# Antibody Fv against bis(5'-nucleosyl)-tetraphosphatase

The target is bis(5'-nucleosyl)-tetraphosphatase [asymmetrical] from Bacteria candidate phyla.

Target sequence: MQYSYGIIPFLKEKSGYNVLLVQHIGGHWSFPKGRMEPQETPLQTAKREVFEETGLTDITVFPNVYFDHYYSFFDREGGLINKRVGFFVGEVYDDTVVLQKAELRNFCWKSVENALRLLTFESDKNILQKAYVHFVKH

Starting Fv, with each chain numbered sequentially: VH: EVQLVESGGGLVQPGGSLRLSCAASEFTISSYRMSWVRQAPGKGLEWVSVIYRNGRARYADSVKGRFTISRDSSKNTLYLQMNSLRAEDTAVYYCARVLRYSGFGYWGQGTLVTVSS VL: DIQMTQPPSPLFASVGDRVTITCRASQSINNAVAWYQQKPGKAPKLLIYKASNLQSGVPSRFSGSGSETEFTLTISSLQPDDFATYYCQQFFDRPLTFGQGTKVEIK

The two are predicted to dock like this:
């Protein structure tokens, strides 16, 4: 079982909320995330990976609120990989992004409605909808 | 050149209030994150508060509920309203312009607040 | 909270010395570190941001290095103007925190 953690980063604007999406080298759109390292908590992983991928710091993460999904795939040697991906919900205060070019090709800030159209995977769309409900209650 | 000039410090009794001002020149204060940082006599630096470009504010736990950061765009001025002052609030208070990834790029010269009976 | 630890003060040095000041973070913060110089009665002055980037107007004898948890400020050849207190600061997460400072004094 591989574990990856990220943060769904919301930015409050005058007219509503925007969320950060990143585009991976392979072309798909999702949230910033990455693999857990030894001796890290899920939250430590999420903050580290979001910083490494996007340069975002100073993130207010909602305690005890996160969403996950599971999937499986085969690696290059034909081995079965089971993966758990978890996302925390966070508020950010600056929209400046510096991409990690080794893994990401693009980024954008979108309204929730437009982000739902752009996200590649249905699981990420479902997670965004749930995250938005929790975010707006704060 | 970018300048930040603090004022409003002074001697105040415990439980009292004081409002610090920080006048900015050569840049628009609402276009940057702005912060207050303090330094007790003979001690190190302590972050106090930040106001973000969108007007949201955040505070160190030691001052939360007692201090309020704000700004006035028409006067290009940052404020720190300090209420329920305590002896441990005695410090030089600096205003600073925050750089995105490097902390505090520009500082005022500071204003001394002394909280004593 | 992320703690930033600097070596005990003071650090004694002579003009012309290569001076190295270290700073350790209590958790990995990538390169989210800034360094400041402060002289008595003056505001701090930003020297280095993002661990290794020299702020505009800072002499090239100052440099920074490190990542993750270990960071270093180096003065390649100490000048009389460099006797001061030096602070590291993390800007990875709130609350923003500083090291306790390292005072560089004349030997």
């Amino acid at each position: 079982m591989q574990y990856s953690y990220g943060i769904i980063p919301f930015l409050k604007e005058k007219s509503g909320y925007n969320v950060l999406l990143v585009q991976h080298i392979g072309g798909h759109w999702s949230f910033p995330k990455g693999r857990m390292e030894p001796q890290e908590t899920p939250l430590q992983t999420a903050k580290r990976e979001v910083f490494e991928e996007t340069g975002l710091t100073d993130i207010t993460v909602f305690p005890n609120v996160y969403f996950d999904h599971y999937y499986s795939f085969f690696d290059r040697e034909g081995g079965l990989i089971n993966k758990r991906v978890g996302f925390f919900v966070g508020e950010v205060y600056d929209d400046t992004v510096v991409l990690q070019k080794a893994e990401l090709r693009n980024f954008c800030w979108k309204s929730v409605e437009n982000a739902l159209r752009l996200l590649t995977f249905e699981s990420d769309k479902n997670i965004l909808q749930k995250a938005y409900v929790h975010f707006v209650k704060h | 050149e970018v300048q930040l000039v603090e004022s409003g410090g002074g001697l105040v009794q415990p439980g009292g209030s004081l409002r610090l001002s920080c006048a900015a020149s050569e840049f628009t204060i609402s276009s940057y994150r702005m912060s207050w940082v303090r330094q007790a006599p003979g001690k190190g630096l302590e972050w106090v508060s930040v106001i973000y470009r969108n007007g949201r504010a955040r505070y160190a736990d030691s001052v939360k509920g007692r201090f309020t950061i704000s700004r006035d765009s028409s006067k290009n001025t940052l404020y720190l309203q300090m209420n329920s002052l305590r002896a441990e609030d005695t410090a030089v208070y600096y205003c600073a312009r925050v750089l995105r990834y490097s902390g505090f790029g520009y500082w005022g010269q500071g204003t001394l607040v002394t909280v004593s009976s | 909270d992320i703690q930033m630890t600097q070596p005990p003060s003071p650090l004694f040095a002579s003009v012309g010395d290569r001076v190295t000041i270290t700073c350790r973070a209590s958790q990995s913060i990538n390169n989210a570190v800034a360094w400041y110089q402060q002289k008595p009665g003056k505001a701090p002055k930003l020297l280095i941001y993002k661990a290794s980037n020299l702020q505009s107007g800072v002499p090239s004898r100052f440099s920074g290095s490190g990542s993750e948890t270990e960071f270093t400020l180096t003065i390649s050849s100490l000048q009389p103007d460099d006797f001061a207190t030096y602070y590291c600061q993390q800007f990875f997460d709130r609350p923003l925190t500083f090291g306790q400072g390292t005072k560089v004094e004349i030997k």

All structures and effects on binding described here are computed predictions, not measurements.

## CDR-H3, CDR-L1 and CDR-H2

The first variant combines VH Y101F, VH G103S and VL N30Y, and predicted affinity increases over the starting design. In CDR-H3, VH Y101 lies against target G55 and hydrogen-bonds to the backbone of target G55 and T96. Phenylalanine gives up those bonds and rests on target V98, a suitably nonpolar partner. VH S103, like the glycine it replaces, makes no lasting contact. In CDR-L1, VL N30 touches target F51, whereas the longer tyrosine lies against R48 on the same target helix. VH R53 also gains a hydrogen bond to target T96. No single mutation can be credited, and all three carry forward in the parent, the best design so far.

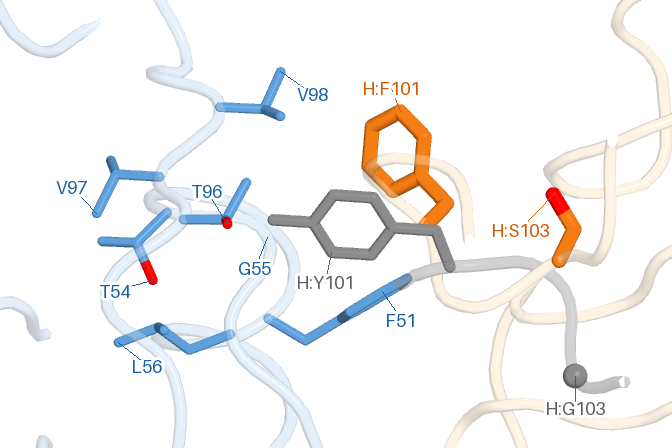
VH Y101F and G103S near target F51, G55, T96 and V98, with old side chains in gray, new ones in orange and target residues in blue. Only one of the repeated predictions is pictured each time, with dashes for its possible hydrogen bonds; some don't hold up in repeat predictions, and the text doesn't count them.

With VH Y52L in CDR-H2, predicted binding is much weaker. The parent's tyrosine hydrogen-bonds to target D58 and lies against target Y93 and D94. The leucine variant cannot be placed reliably on the target, so its contacts are unknown. Leucine has neither a hydroxyl nor a flat ring, which suggests that one or both matter here. The parent keeps its tyrosine.

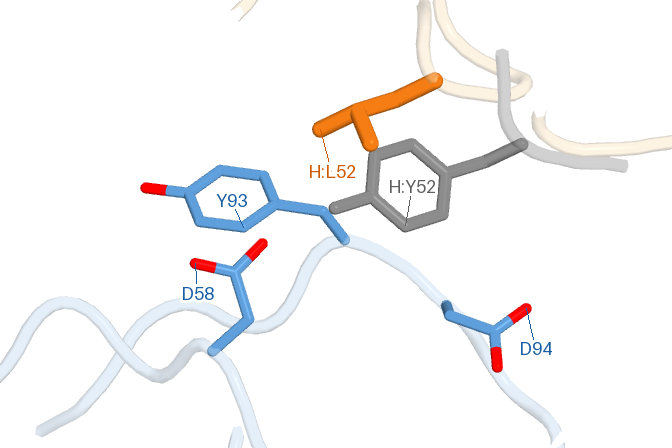
VH Y52L with target D58, Y93 and D94.

VL N31D leaves predicted affinity about the same and is not adopted. Both asparagine and aspartate at this CDR-L1 position only graze target F51. New hydrogen bonds appear elsewhere, between VH N54 and the target K12 backbone and between the VL F91 backbone and target T57, without an overall benefit. The position probably lies too near the edge for its charge to matter.

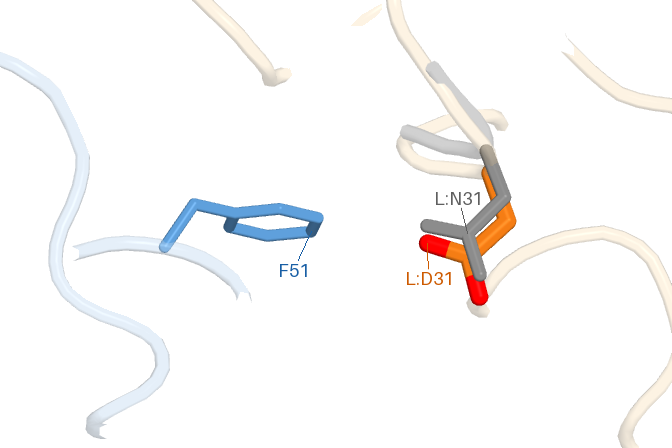
VL N31D beside target F51.

Together, VH R33L, VL Y30V and VL F91W rank about level with the parent. In CDR-H1, leucine loses the salt bridge from VH R33 to target D94 and hardly reaches that residue. Valine at VL 30 touches target F51 and E52 as well as R48, and tryptophan at VL 91 in CDR-L3 adds target T57 to the existing F51 contact. Broader packing by VL may offset the lost salt bridge, or each change may simply matter little. None is kept.

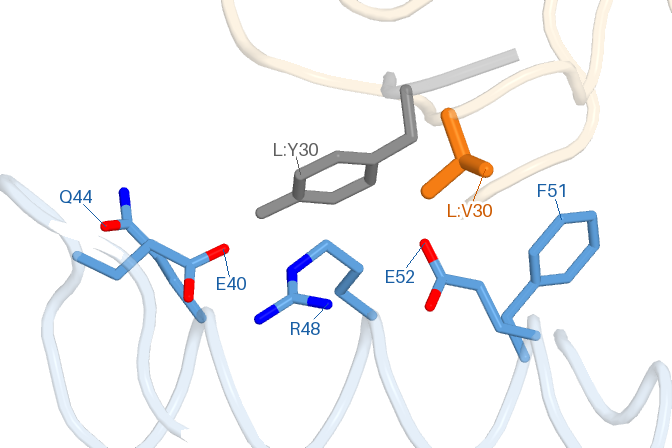
VL Y30V with target E40, Q44, R48, F51 and E52.

Predicted affinity decreases with VH Y52I. Isoleucine still lies against target Y93, but the hydrogen bond to target D58 and the contact with target D94 disappear. New contacts from VH N54 and R56 to target K12 do not make up the difference. As with leucine, an aliphatic side chain seems a poor substitute for a ring that both packs and presents a hydroxyl. The parent is unchanged.

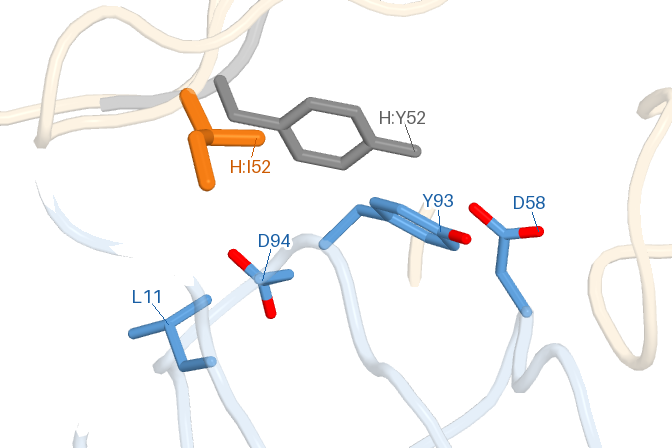
VH Y52I with target L11, D58, Y93 and D94.

## The target's D94–V98 loop and F51 helix

VH R100E in CDR-H3 is expected to enhance affinity. Arginine and glutamate both lie against target V98, and no other contact changes, so the contacts do not explain the gain. Nor would simple charge matching suggest it, since this target loop carries the acidic D94 and D95. The variant becomes the parent.

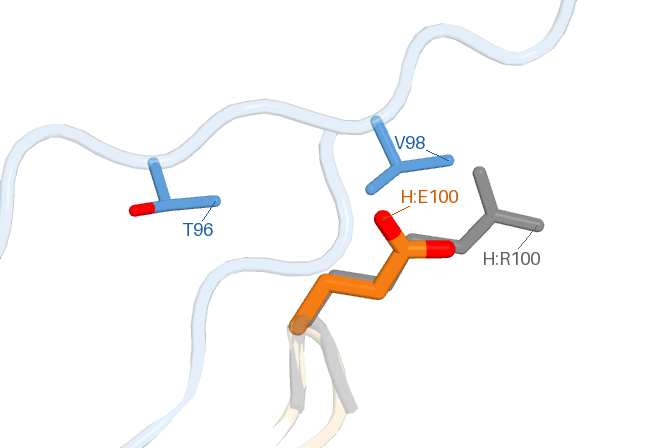
VH R100E with target T96 and V98.

Predicted binding is essentially unchanged by VH R33K. Lysine reproduces both the packing and the salt bridge that arginine makes with target D94. Either long, positive side chain appears to suit this aspartate, and the parent retains arginine.

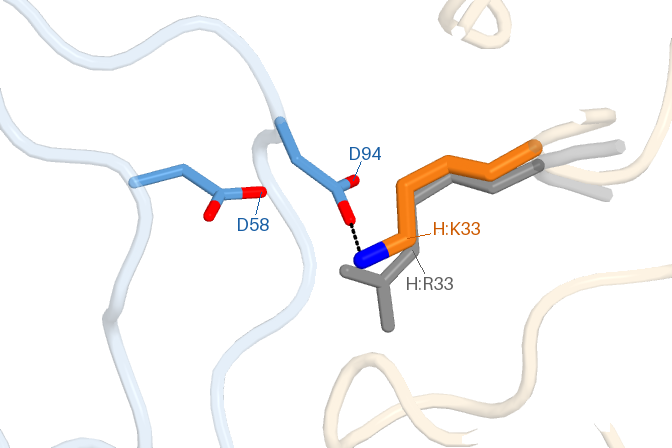
VH R33K with target D58 and D94.

The VL Y30E variant ranks worse. In the current parent, the tyrosine lies along target R48 and hydrogen-bonds to target E40 and the Q44 backbone. Glutamate touches target R48, F51 and E52, but loses those hydrogen bonds and brings its negative charge close to E52. Repulsion is a plausible cause, given that uncharged valine touches the same residues in an earlier variant with no net penalty, albeit alongside other mutations. Tyrosine stays.

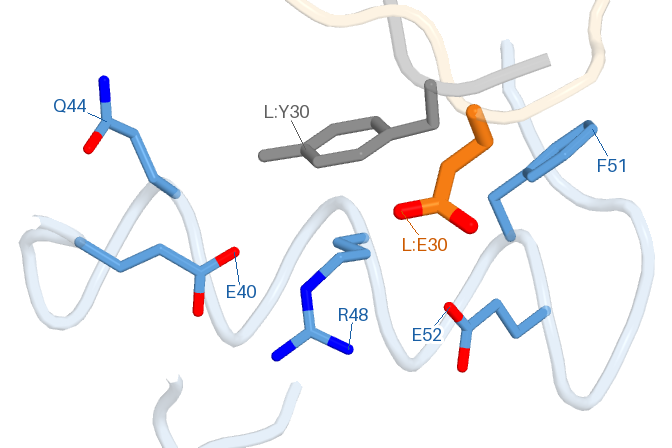
VL Y30E with target E40, Q44, R48, F51 and E52.

For VH R53Q in CDR-H2, predicted affinity is lower. Arginine forms salt bridges with target D94 and D95 and a hydrogen bond with target T96, and glutamine preserves only the hydrogen bond. VH F101 picks up a contact with target F51, but this does not compensate. The comparison suggests that positive charge is what makes VH 53 valuable against this acidic loop, and the mutation is dropped.

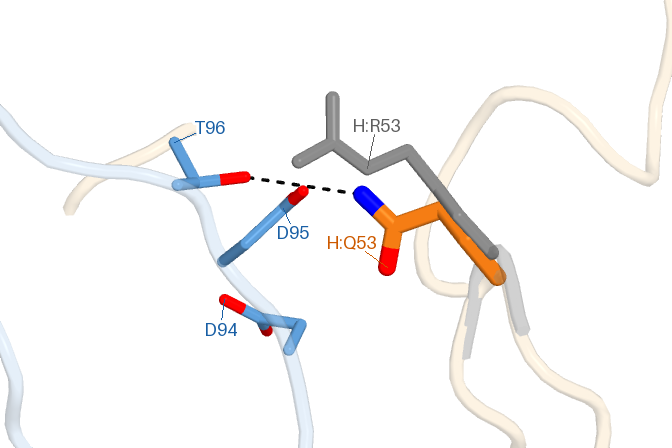
VH R53Q with target D94, D95 and T96.

VL A32D is expected to reduce affinity sharply. The small CDR-L1 alanine sits against the ring of target F51, and with aspartate there is no dependable model of the complex. A larger, charged group pressed against a nonpolar ring would probably crowd it and shed bound water without finding a polar partner. The parent keeps alanine.

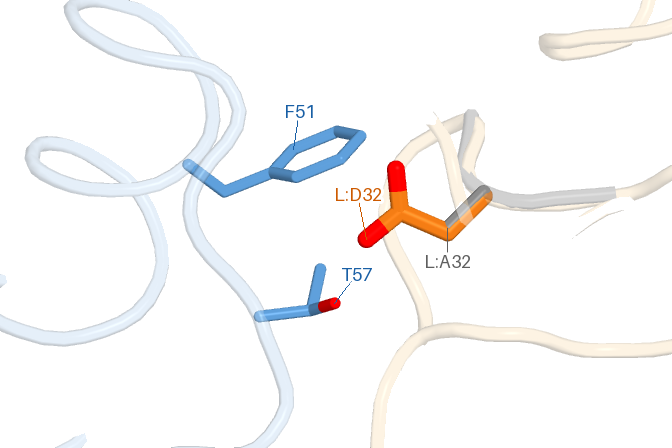
VL A32D, superimposed on the parent's pose, with target F51 and T57.

## The surface around target D58 and Y93

VH R58N in CDR-H2 makes little difference to predicted affinity. Arginine forms a salt bridge with target D58, and both hydrogen-bonds to and lies against target Y93. The shorter asparagine only brushes these residues. These contacts therefore seem dispensable in this parent, perhaps because VH Y52 and VL R94 also engage target D58. The mutation is not carried forward.

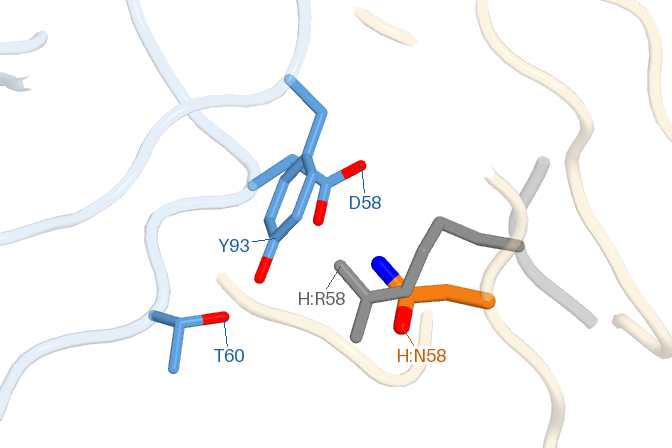
VH R58N with target D58, T60 and Y93.

Predicted binding is weaker when VH R56I, VL Y30Q and VL F92Y are combined. Isoleucine at VH 56 in CDR-H2 keeps the contact with target Y93 but loses the salt bridge to target E91. Glutamine at VL 30 touches target R48 and F51 without the tyrosine's hydrogen bonds to target E40 and Q44. In CDR-L3, VL F92 sits against target K47 and F51, whereas tyrosine only skims target K47, R48 and T57. The hydrogen bond from VH R53 to target T96 and the contact of VH E100 with target V98 also disappear. The decline cannot be assigned to one mutation, and all three are discarded.

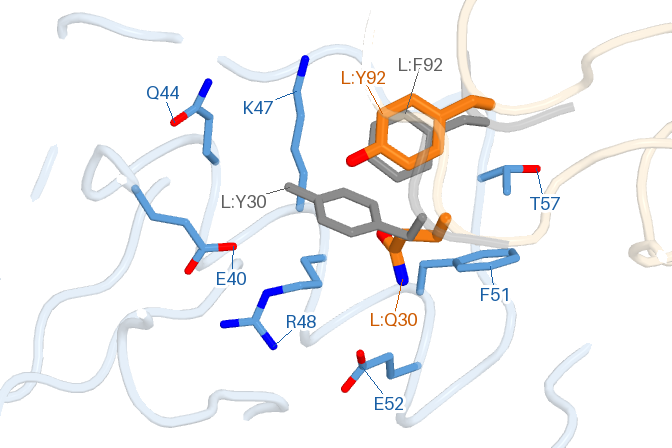
VL Y30Q and F92Y with target E40, Q44, K47, R48, F51, E52 and T57.

On its own, VH R56Y ranks about the same as the parent. Tyrosine loses the salt bridge to target E91 and makes only glancing contact with target K12 and Y93, while VH N54 gains a hydrogen bond to the target K12 backbone. The salt bridge thus appears optional, which hints that its loss is not the main problem in the preceding variant. Arginine remains.

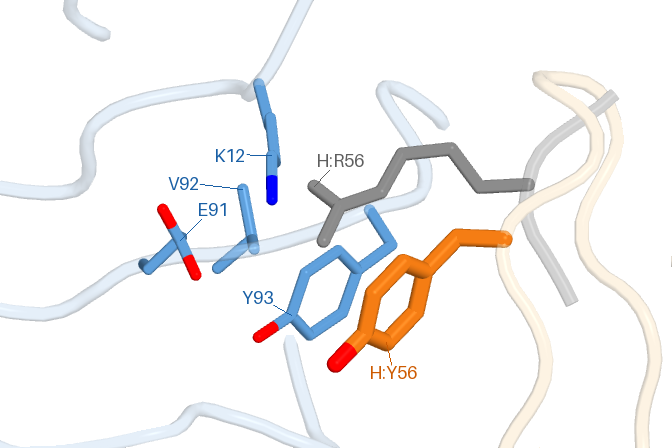
VH R56Y with target K12, E91, V92 and Y93.

With VL R94M in CDR-L3, predicted affinity is higher. Methionine lies against target D58 as arginine does, but without the salt bridge. Several VH contacts shift too: R58 now packs against target D58, N54 hydrogen-bonds to the target Y93 backbone, and R33 moves its packing from target D94 to T96. VH R53 loses its salt bridge to target D94 but keeps the one to D95. Because VH R58 already pairs with target D58, a second arginine may be redundant, and a neutral chain may let its neighbors settle better. This variant becomes the parent.

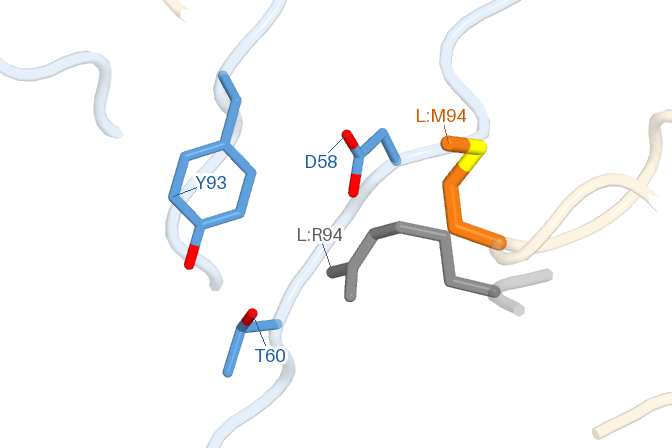
VL R94M with target D58, T60 and Y93.

## CDR-L2 and the polar contacts of VH and VL

VL Q55H has no clear effect on predicted binding. Neither glutamine nor histidine at this CDR-L2 position makes a persistent contact with the target, which fits the result. The only change is that VL E68, in the framework, comes near the like-charged target E37. The parent stays as it is.

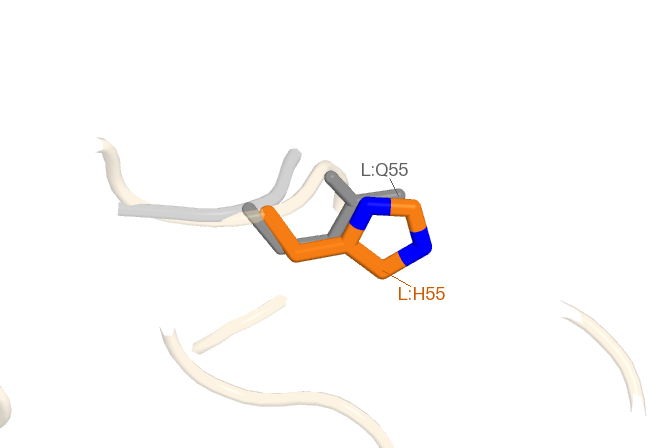
VL Q55H, with no target residue close enough to be drawn.

The combination of VH R33Y, VH N54T and VL D93A ranks far worse. In the parent, VH R33 forms a salt bridge with target D94 and touches target T96, VH N54 hydrogen-bonds to the target Y93 backbone, and VL D93 pairs with target K47. The variant has no trustworthy binding pose. Removing charged partners from both the target's acidic loop and its helix may be too much at once, or the bulky tyrosine may not fit. The mutations are not separated, and none is kept.

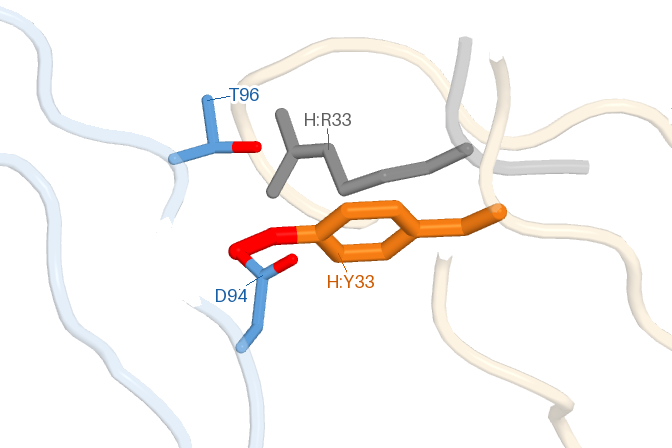
VH R33Y with target D94 and T96.

When VH Y52I is made in the current parent, predicted affinity decreases steeply. Isoleucine maintains contact with target Y93 and D94, but loses both the hydrogen bond and the packing that tyrosine makes with target D58. VH R58 also stops packing against that aspartate. The penalty is larger than in the earlier parent, possibly because target D58 no longer has a salt bridge from VL 94. Tyrosine is retained.

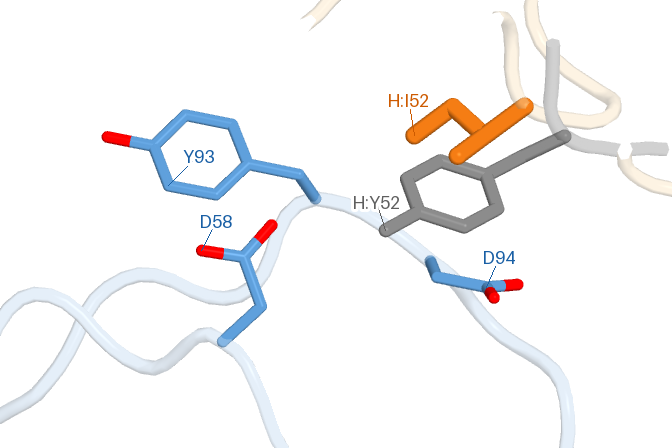
VH Y52I with target D58, Y93 and D94.

## The resulting Fv

The best design overall is the VL R94M variant, which also carries VH R100E, Y101F and G103S and VL N30Y. It ranks far better than the starting design, and its interface is predicted with confidence.

Final sequence: VH: EVQLVESGGGLVQPGGSLRLSCAASEFTISSYRMSWVRQAPGKGLEWVSVIYRNGRARYADSVKGRFTISRDSSKNTLYLQMNSLRAEDTAVYYCARVLEFSSFGYWGQGTLVTVSS VL: DIQMTQPPSPLFASVGDRVTITCRASQSIYNAVAWYQQKPGKAPKLLIYKASNLQSGVPSRFSGSGSETEFTLTISSLQPDDFATYYCQQFFDMPLTFGQGTKVEIK

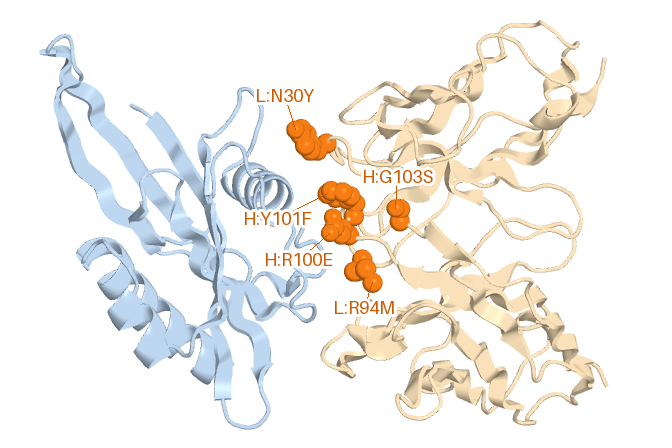
The whole final complex, with the target in pale blue, the Fv in pale orange and side chains that differ from the start as orange spheres.

## What the target wants from a binder

At target D58, Y93 and D94, the predictions favor tyrosine at VH 52, where it both packs and donates a hydrogen bond. Beside it, they prefer methionine to arginine at VL 94. The target's acidic D94–D95 stretch favors a positive charge at VH 53, and accepts arginine or lysine at VH 33. VH E100 and F101 cover target V98, although the glutamate's advantage is unexplained and the phenylalanine is tested only in combination.

On the target helix, the favored arrangement surrounds F51 with a small alanine at VL 32 and aromatic rings at VL 30, 91 and 92. VL D93 pairs with target K47, though its contribution is not isolated. VH 56, VH 58, VL 31 and VL 55 each tolerate the single substitution tried, so a modelled salt bridge does not necessarily mark an essential residue.

The predictions argue against leucine or isoleucine at VH 52, removing the charge at VH 53, and placing acidic side chains at VL 32 against target F51 or at VL 30 near target E52.